# Reading a nanobody's interface with a rubrerythrin domain

The starting design is a nanobody that sets all three of its CDR loops against the helices of a rubrerythrin diiron-binding domain-containing protein from Eubacteriales.

Target sequence: MDMKHGISITTRDRLLRAFEDSMELVRDYQCYSSEIEDDKRVFDVFKEFAEDEGTHASKLLEILKEYDAK

Starting nanobody: QGQLVESGGGLVQPGGSLRLSCADAGDDIEYYAMAWYRQAPGKERELVARIGIAGITTYADFVKGRFTISRDNAKSTLYLQMNSLKPEDTAMYYCARIVHSSSSGDDIIYWGQGTRVTVSA

The predicted pose of the binder on its target:
């Protein structure tokens, strides 16, 4: 296959991918924190990171909505 | 964007309980921090409780463990369980969706219409 015919990746494509990846991390951090019973510090870090990543996802989603509002 | 509609307010005696609900007609509260605010006559709107996207909650000092914020993402509904109500809790209670704007760097708050809570002395 000739890789020179690759797909052009748009800014909207990058935004969508990043939003989806961020939400996957939110869910992962929530899951990890809910499974940790033996180390409160790590439990707290994962809860904090879940919220931080949620903020990233929310910001990306708002930009995506602007792109889709023509 | 959706419209936030609060319900569950009413008249209650001191020491009573109420559960406020807030539904989003646009149905996507999952991706936003949500909050309850209140405004008593002649006072400014003040935060009561906030719940983050990942479920971390923050309460105003005056709540002192009496209220609990929660969300049900499947129903796109925010709740405020209010126990041990006092006359000073009398106010309009507003649901809020907090939207981060990357363009301005400022948060934008979308307000509901409010539901009235009256705690009779």
């Amino acid at each position: 296959m000739d890789m020179k015919h690759g797909i052009s990746i748009t800014t909207r494509d990058r935004l969508l991918r990043a939003f989806e990846d961020s939400m996957e991390l939110v869910r992962d951090y929530q899951c990890y924190s809910s499974e940790i019973e033996d180390d409160k510090r790590v439990f707290d870090v994962f809860k904090e990171f879940a919220e931080d990543e949620g903020t990233h996802a929310s910001k990306l989603l708002e930009i995506l909505k602007e792109y889709d509002a023509k | 964007q959706g419209q936030l509609v609060e319900s569950g307010g009413g008249l209650v005696q001191p020491g009573g309980s109420l559960r406020l609900s807030c539904a989003d007609a646009g149905d996507d509260i999952e991706y936003y921090a949500m909050a309850w605010y209140r405004q008593a006559p002649g006072k400014e709107r003040e935060l009561v409780a906030r719940i983050g996207i990942a479920g971390i909650t923050t309460y105003a000092d005056f709540v002192k463990g009496r209220f609990t914020i929660s969300r049900d993402n499947a129903k796109s509904t925010l709740y405020l369980q209010m126990n041990s109500l006092k006359p000073e809790d009398t106010a309009m209670y507003y649901c809020a969706r907090i939207v981060h704007s990357s363009s301005s760097g400022d948060d934008i708050i979308y307000w509901g219409q409010g539901t009235r809570v009256t705690v009779s002395a």

Residues are numbered sequentially along each chain, not by an antibody scheme. In CDR1, Y31 rests on a hydrophobic patch formed by target F19, M23 and L61, while Y32 lies against target L61 and E62 and hydrogen-bonds to E62 and K65. In CDR2, I53, A54, G55 and I56 all make backbone hydrogen bonds to target E51. In CDR3, V99 touches target E62, and H100 meets target T55 and K59.

All structures and binding changes here are computed, not measured, and reflect how a model rates each variant's interface.

## Y31F

What happens when Y31F removes a hydroxyl from CDR1? The substitution is predicted to be tolerated, and the parent sequence stays unchanged. Phenylalanine covers target F19, M23 and L61 just as tyrosine does, suggesting that the hydroxyl adds little on this nonpolar patch.

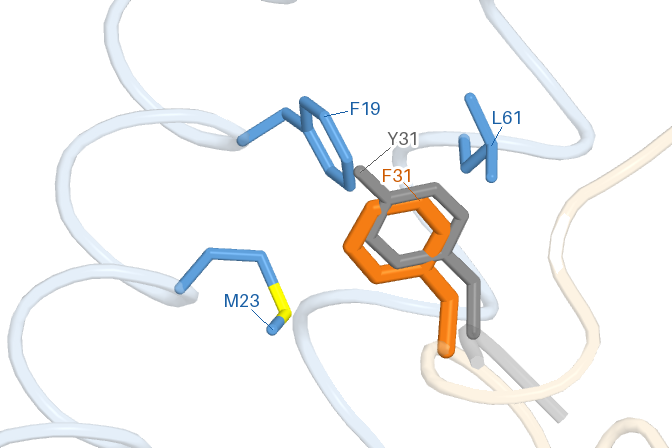
Y31F beside target F19, M23 and L61, with the old side chain gray, the new one orange and target residues blue. Throughout, dashed lines are the polar contacts of just the one model drawn; the discussion ignores those that don't recur across predictions.

## Y32H/S103G

How does the binder fare with Y32H/S103G? The pair is predicted to be tolerated, with no gain, and is not kept. Binder H32 still touches and hydrogen-bonds to target E62, trading contacts with L61 and K65 for a bond to S58. Binder D28 comes close to the like-charged target E62, and position 103 in CDR3 has no lasting contact either way. The gains and losses may roughly cancel.

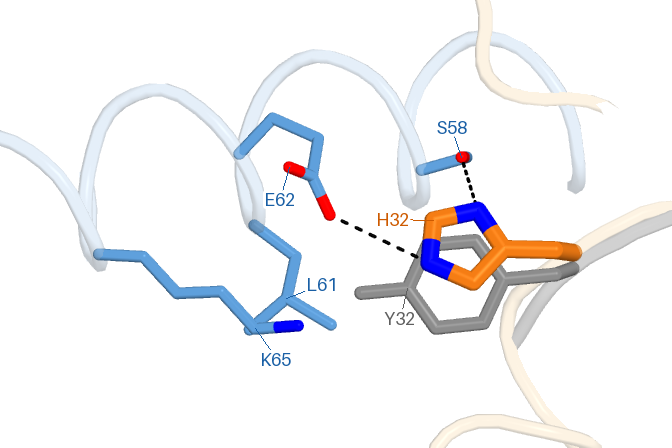
Y32H with target S58, L61, E62 and K65.

## I53R

Does I53R, which adds a positive charge to CDR2, suit the site? It is predicted to be damaging. Binder I53 lies against target G54 and bonds through its backbone to E51, but the arginine variant cannot be placed reliably. A long, charged side chain may fit poorly so close to the helix.

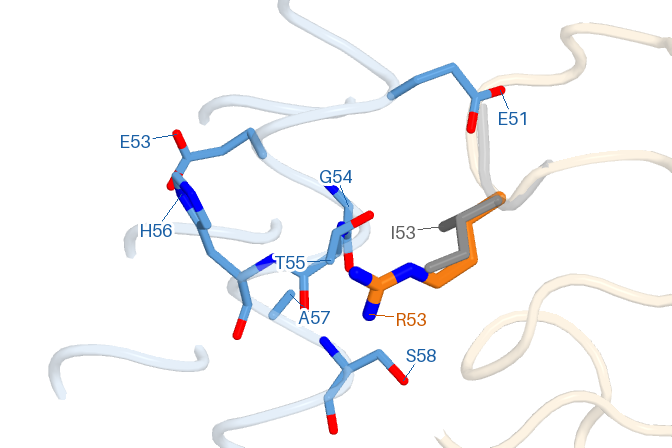
I53R laid onto the parent's pose, near target E51, G54, T55 and S58.

## Y32E

What follows when Y32E puts an acid in CDR1? This substitution is predicted to be damaging. The tyrosine contacts target L61, E62 and K65, and the variant gives no dependable pose for comparison. Loss of the ring and repulsion from target E62 are both plausible causes.

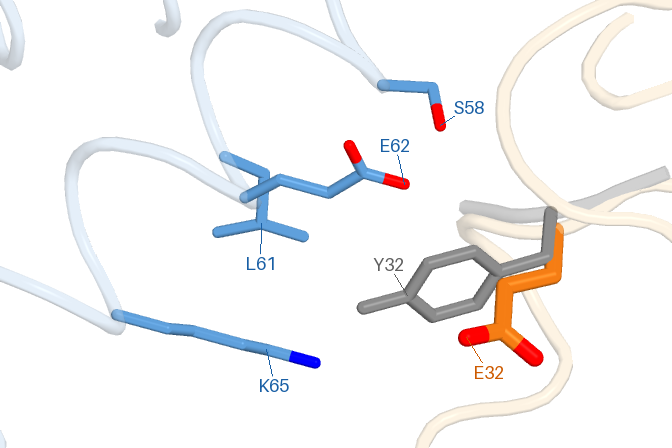
Y32E with target S58, L61, E62 and K65.

## Y31W

What does the larger ring of Y31W do? It is predicted to be advantageous and enters the parent sequence. Tryptophan keeps target M23 and L61, exchanges F19 for V26 and A57, and adds a backbone hydrogen bond to S58. Elsewhere, binder E30 gains a salt bridge with target R27, while binder H100 leaves target T55. Broader hydrophobic coverage probably contributes to the gain.

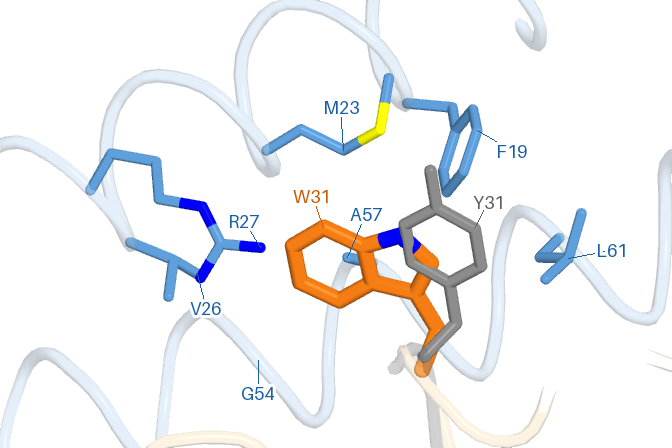
Y31W among target F19, M23, V26, R27, A57 and L61.

## I56T

How does CDR2 respond to I56T? The change is predicted to be advantageous, so the parent sequence now carries Y31W/I56T. Threonine gives up isoleucine's contact with target K47, but keeps the packing and backbone bond to E51 and adds a side-chain hydrogen bond to it. A small hydroxyl donor appears well suited to this carboxylate.

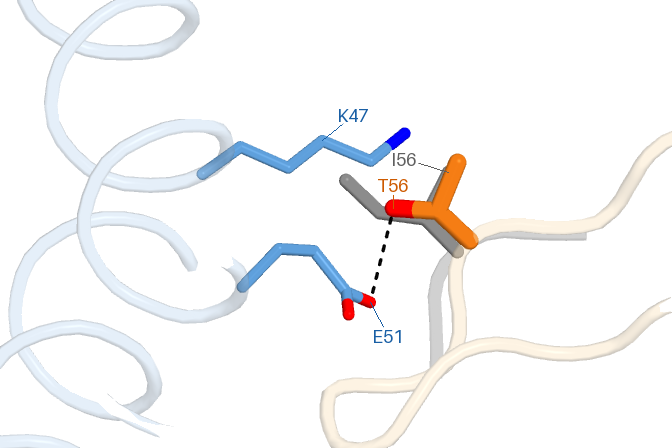
I56T with target K47 and E51.

## G52Y/A54N

What comes of enlarging two CDR2 residues with G52Y/A54N? Together they are predicted to be strongly damaging. Binder Y52 presses on target E51, which glycine only grazes, and binder N54 exchanges target Q30 and A50 for bonds to K47. Although other contacts form, binder G55 and T56 lose their hydrogen bonds to target E51. The added bulk may distort the loop, but neither substitution can be blamed alone.

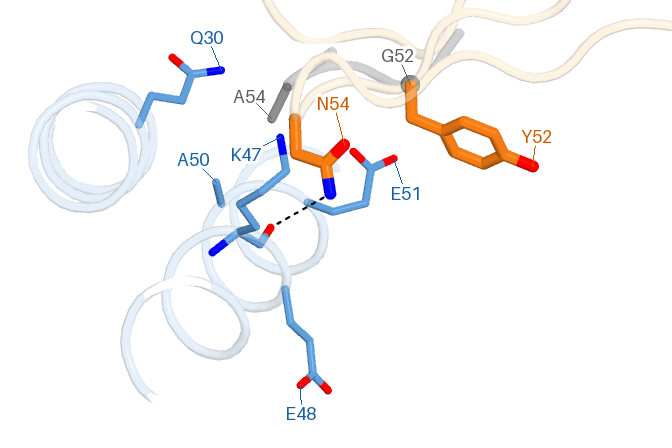
G52Y/A54N with target Q30, K47, A50 and E51.

## D27N

Does removing a CDR1 charge with D27N matter? It is predicted to be damaging. Binder D27 forms a salt bridge with target K65, whereas asparagine holds no stable contact. A new contact between binder Y32 and target S58 apparently fails to make up for the lost charge pair.

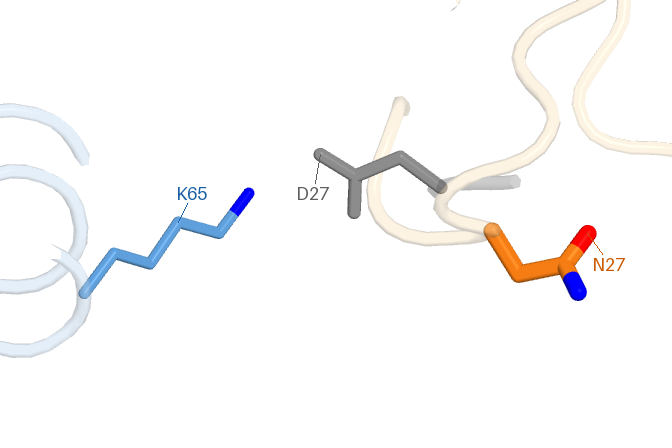
D27N beside target K65.

## W31I

What if W31I swaps the ring for a branched aliphatic side chain? The swap is predicted to be strongly damaging. Isoleucine touches target F19, M23 and L61 but loses V26, A57 and the backbone bond to S58. Binder Y32 also stops packing against target E62. Hydrophobic character alone seems insufficient here.

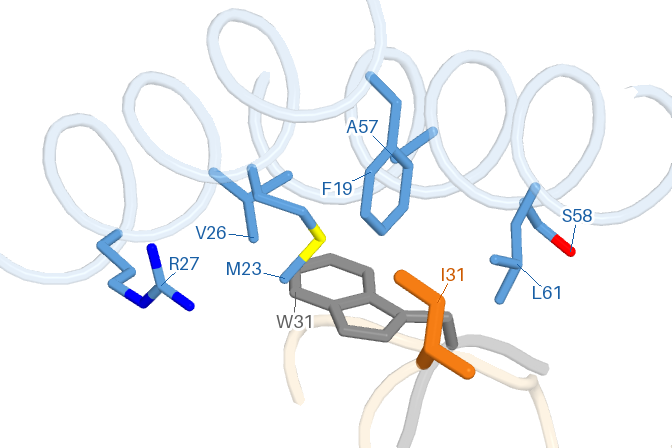
W31I among target F19, M23, V26, A57, S58 and L61.

## Y32F/G52L

How does Y32F/G52L, spanning CDR1 and CDR2, compare with the parent sequence? The combination is predicted to be damaging. Lacking a hydroxyl, binder F32 loses the hydrogen bonds to target E62 and K65, and it also leaves L61. Binder L52 leans on target E51, while binder V99 loses target E62. Either the missing bonds or the added bulk could be responsible.

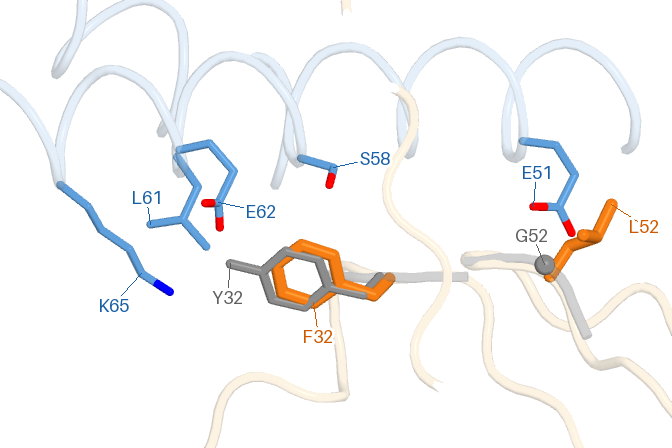
Y32F/G52L with target E51, S58, L61, E62 and K65.

## I53Q

What is the effect of a neutral, polar side chain in I53Q? It is predicted to be strongly damaging. Glutamine retains the contacts with target E51 and G54, adding a backbone bond to Q30 and a bond to the backbone of G54. However, binder W31 loses target A57 and its bond to S58. The new polar contacts may come at the expense of the fit of CDR1.

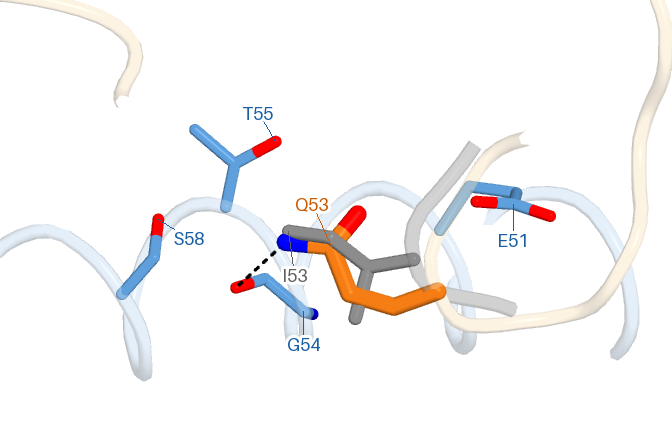
I53Q with target E51, G54, T55 and S58.

## A54D

How does the interface take an acid in CDR2 through A54D? The substitution is predicted to be strongly damaging. Binder A54 nestles among target Q30, A50 and E51, and no trustworthy pose emerges with aspartate. Crowding and repulsion from target E51 are likely explanations.

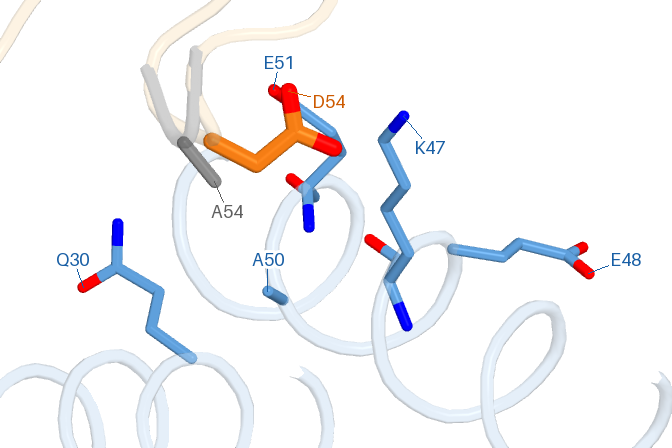
A54D laid onto the parent's pose, near target Q30, K47, A50 and E51.

## W31L

Can leucine stand in for tryptophan in W31L? This too is predicted to be strongly damaging. Leucine holds only target M23 and L61, losing V26, A57 and the backbone bond to S58. Taken with the other variants at this position, the result suggests that the patch prefers a broad aromatic face.

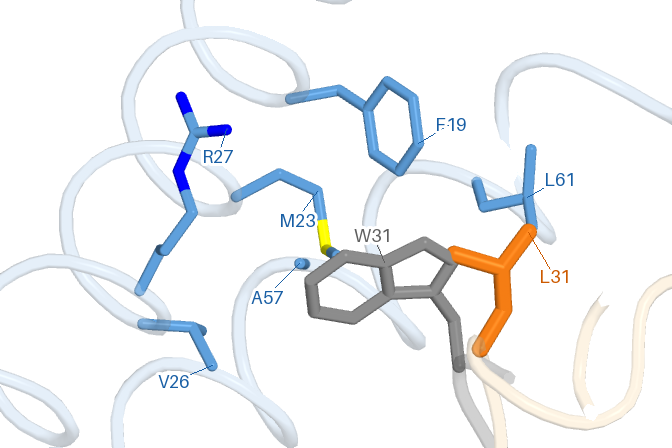
W31L among target F19, M23, V26, A57 and L61.

## W31Y/I53V

What happens when W31Y/I53V restores tyrosine and shortens a CDR2 side chain? The pair is predicted to be advantageous, leaving a parent sequence that differs from the start by I53V/I56T. Binder Y31 trades target V26 and A57 for F19 and keeps the backbone bond to S58. Binder V53 retains target E51 and G54 and also reaches M23.

Elsewhere, binder Y32 gains target S58, binder V99 replaces H100 against target K59, and binder R97 approaches the like-charged target K65. Since tryptophan outperforms tyrosine alongside binder I53, the two positions may depend on each other, though this trial does not separate their effects.

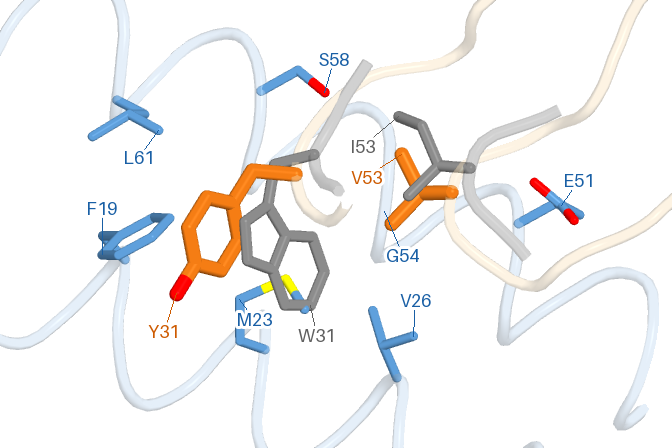
W31Y/I53V with target F19, M23, V26, E51, G54, S58 and L61.

## V53Y

Is an aromatic ring welcome in CDR2 with V53Y? It is predicted to be strongly damaging. Valine fits against target M23 and G54, while the tyrosine variant's placement is uncertain. As with arginine and glutamine, the side chain may be too large or too polar for this spot.

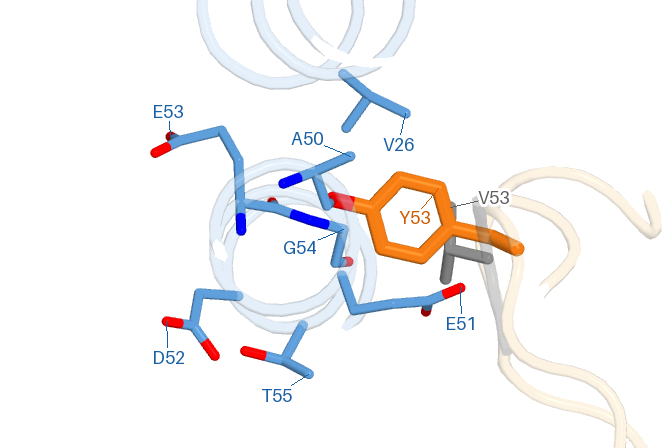
V53Y laid onto the parent's pose, near target V26, A50, E51 and G54.

## T56Y

What does T56Y do farther along the loop? The change is predicted to be damaging. Tyrosine reaches target S33 with a hydrogen bond and touches K47, but lacks threonine's side-chain bond to E51. Binder G55 loses its bond to target E51, and binder A54 its packing against target Q30, suggesting that the ring unsettles the loop.

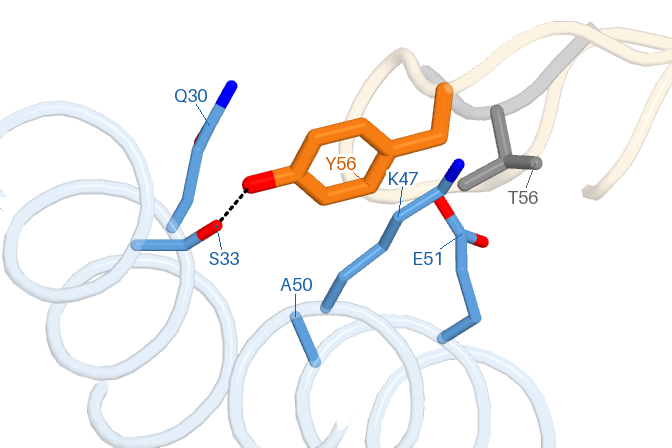
T56Y with target Q30, S33, K47, A50 and E51.

## A54Q/V99Y

How do larger side chains in CDR2 and CDR3 fare in A54Q/V99Y? They are jointly predicted to be strongly damaging. In the parent, binder A54 contacts target Q30, A50 and E51, and binder V99 touches target K59. The variant has no reliable pose, so contacts cannot show which substitution does the harm.

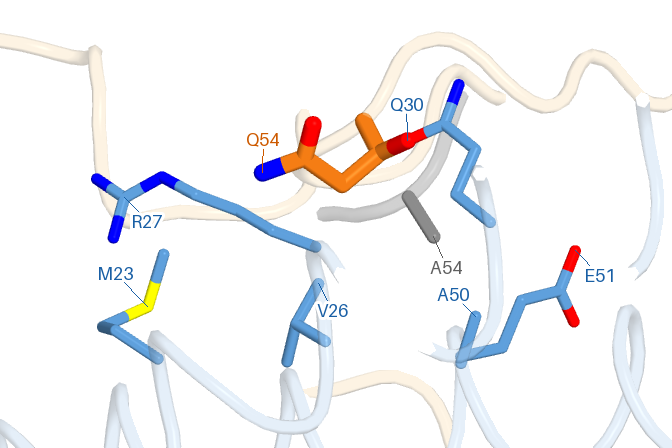
A54Q with target M23, V26, R27, Q30, A50 and E51.

## T56M/S101D

What results from T56M/S101D? The pair is predicted to be tolerated, and the parent sequence stands. Methionine keeps the packing and backbone bond to target E51 but loses the side-chain bond. In CDR3, D101 forms a salt bridge with target K59, which serine only brushes. One change may offset the other, or both may matter little.

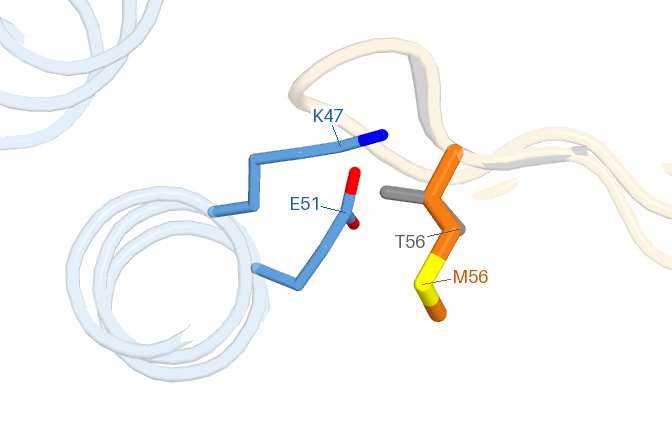
T56M with target K47 and E51.

## E30D/Y31L

How does CDR1 respond to E30D/Y31L? This combination is predicted to be strongly damaging. Binder E30 only skims target M23, whereas D30 gains a salt bridge and a backbone bond to target R27. Binder L31 keeps target F19, M23 and L61 but loses the bond to S58. The outcome fits the earlier losses on removing the ring, although a contribution from E30D cannot be excluded.

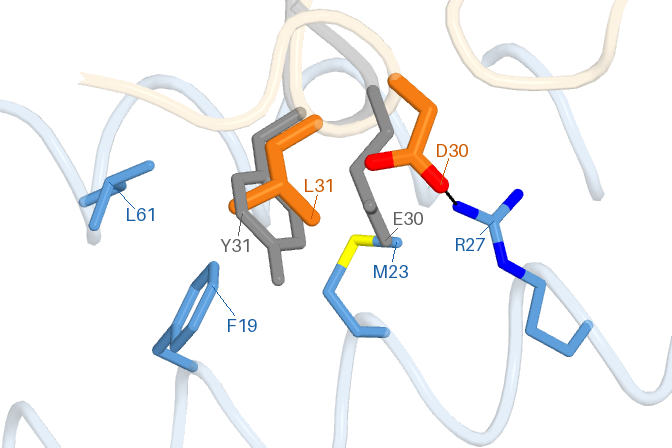
E30D/Y31L with target F19, M23, R27 and L61.

## The resulting design: I53V/I56T

The best design overall carries I53V/I56T, with position 31 back at tyrosine. Relative to the start it is predicted to be strongly advantageous, and its interface is modelled with moderate confidence.

Final nanobody: QGQLVESGGGLVQPGGSLRLSCADAGDDIEYYAMAWYRQAPGKERELVARIGVAGTTTYADFVKGRFTISRDNAKSTLYLQMNSLKPEDTAMYYCARIVHSSSSGDDIIYWGQGTRVTVSA

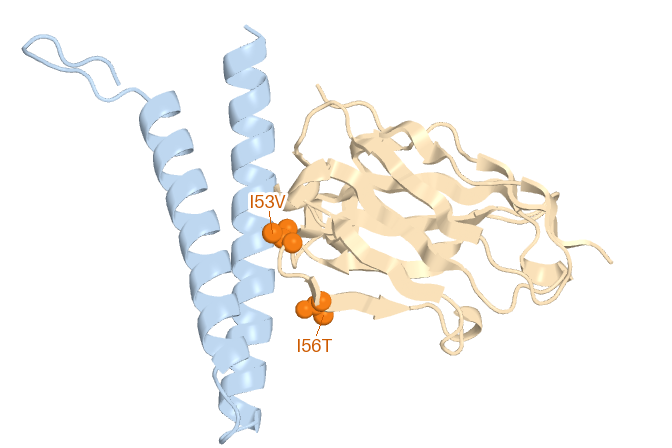
The final complex, with the target pale blue, the binder pale orange and the side chains changed by I53V/I56T as orange spheres.

## What this target wants from a binder

In CDR1, the predictions favor an aromatic residue at position 31 over the patch around target M23 and L61, and disfavor leucine or isoleucine there. Position 32 seems to suit a ring that can hydrogen-bond to target E62, and fares poorly as glutamate. An acidic partner for target K65 also appears useful: binder D27 fills that role in an earlier parent, and D28 in the final design.

In CDR2, the predictions favor a compact loop whose backbone at positions 53 to 56 surrounds target E51 with hydrogen bonds. The preferred version has glycine at 52, a small hydrophobic valine at 53, alanine at 54 and threonine at 56, where methionine is also tolerated alongside S101D. CDR3 adds contacts, but no trial isolates its preferences.

The changes to avoid are added bulk or charge at binder positions 52 to 54, and a large ring at 56. Several variants gain contacts yet are predicted to bind less well, so preserving the aromatic packing and the backbone bonds to target E51 appears to matter more than adding new interactions.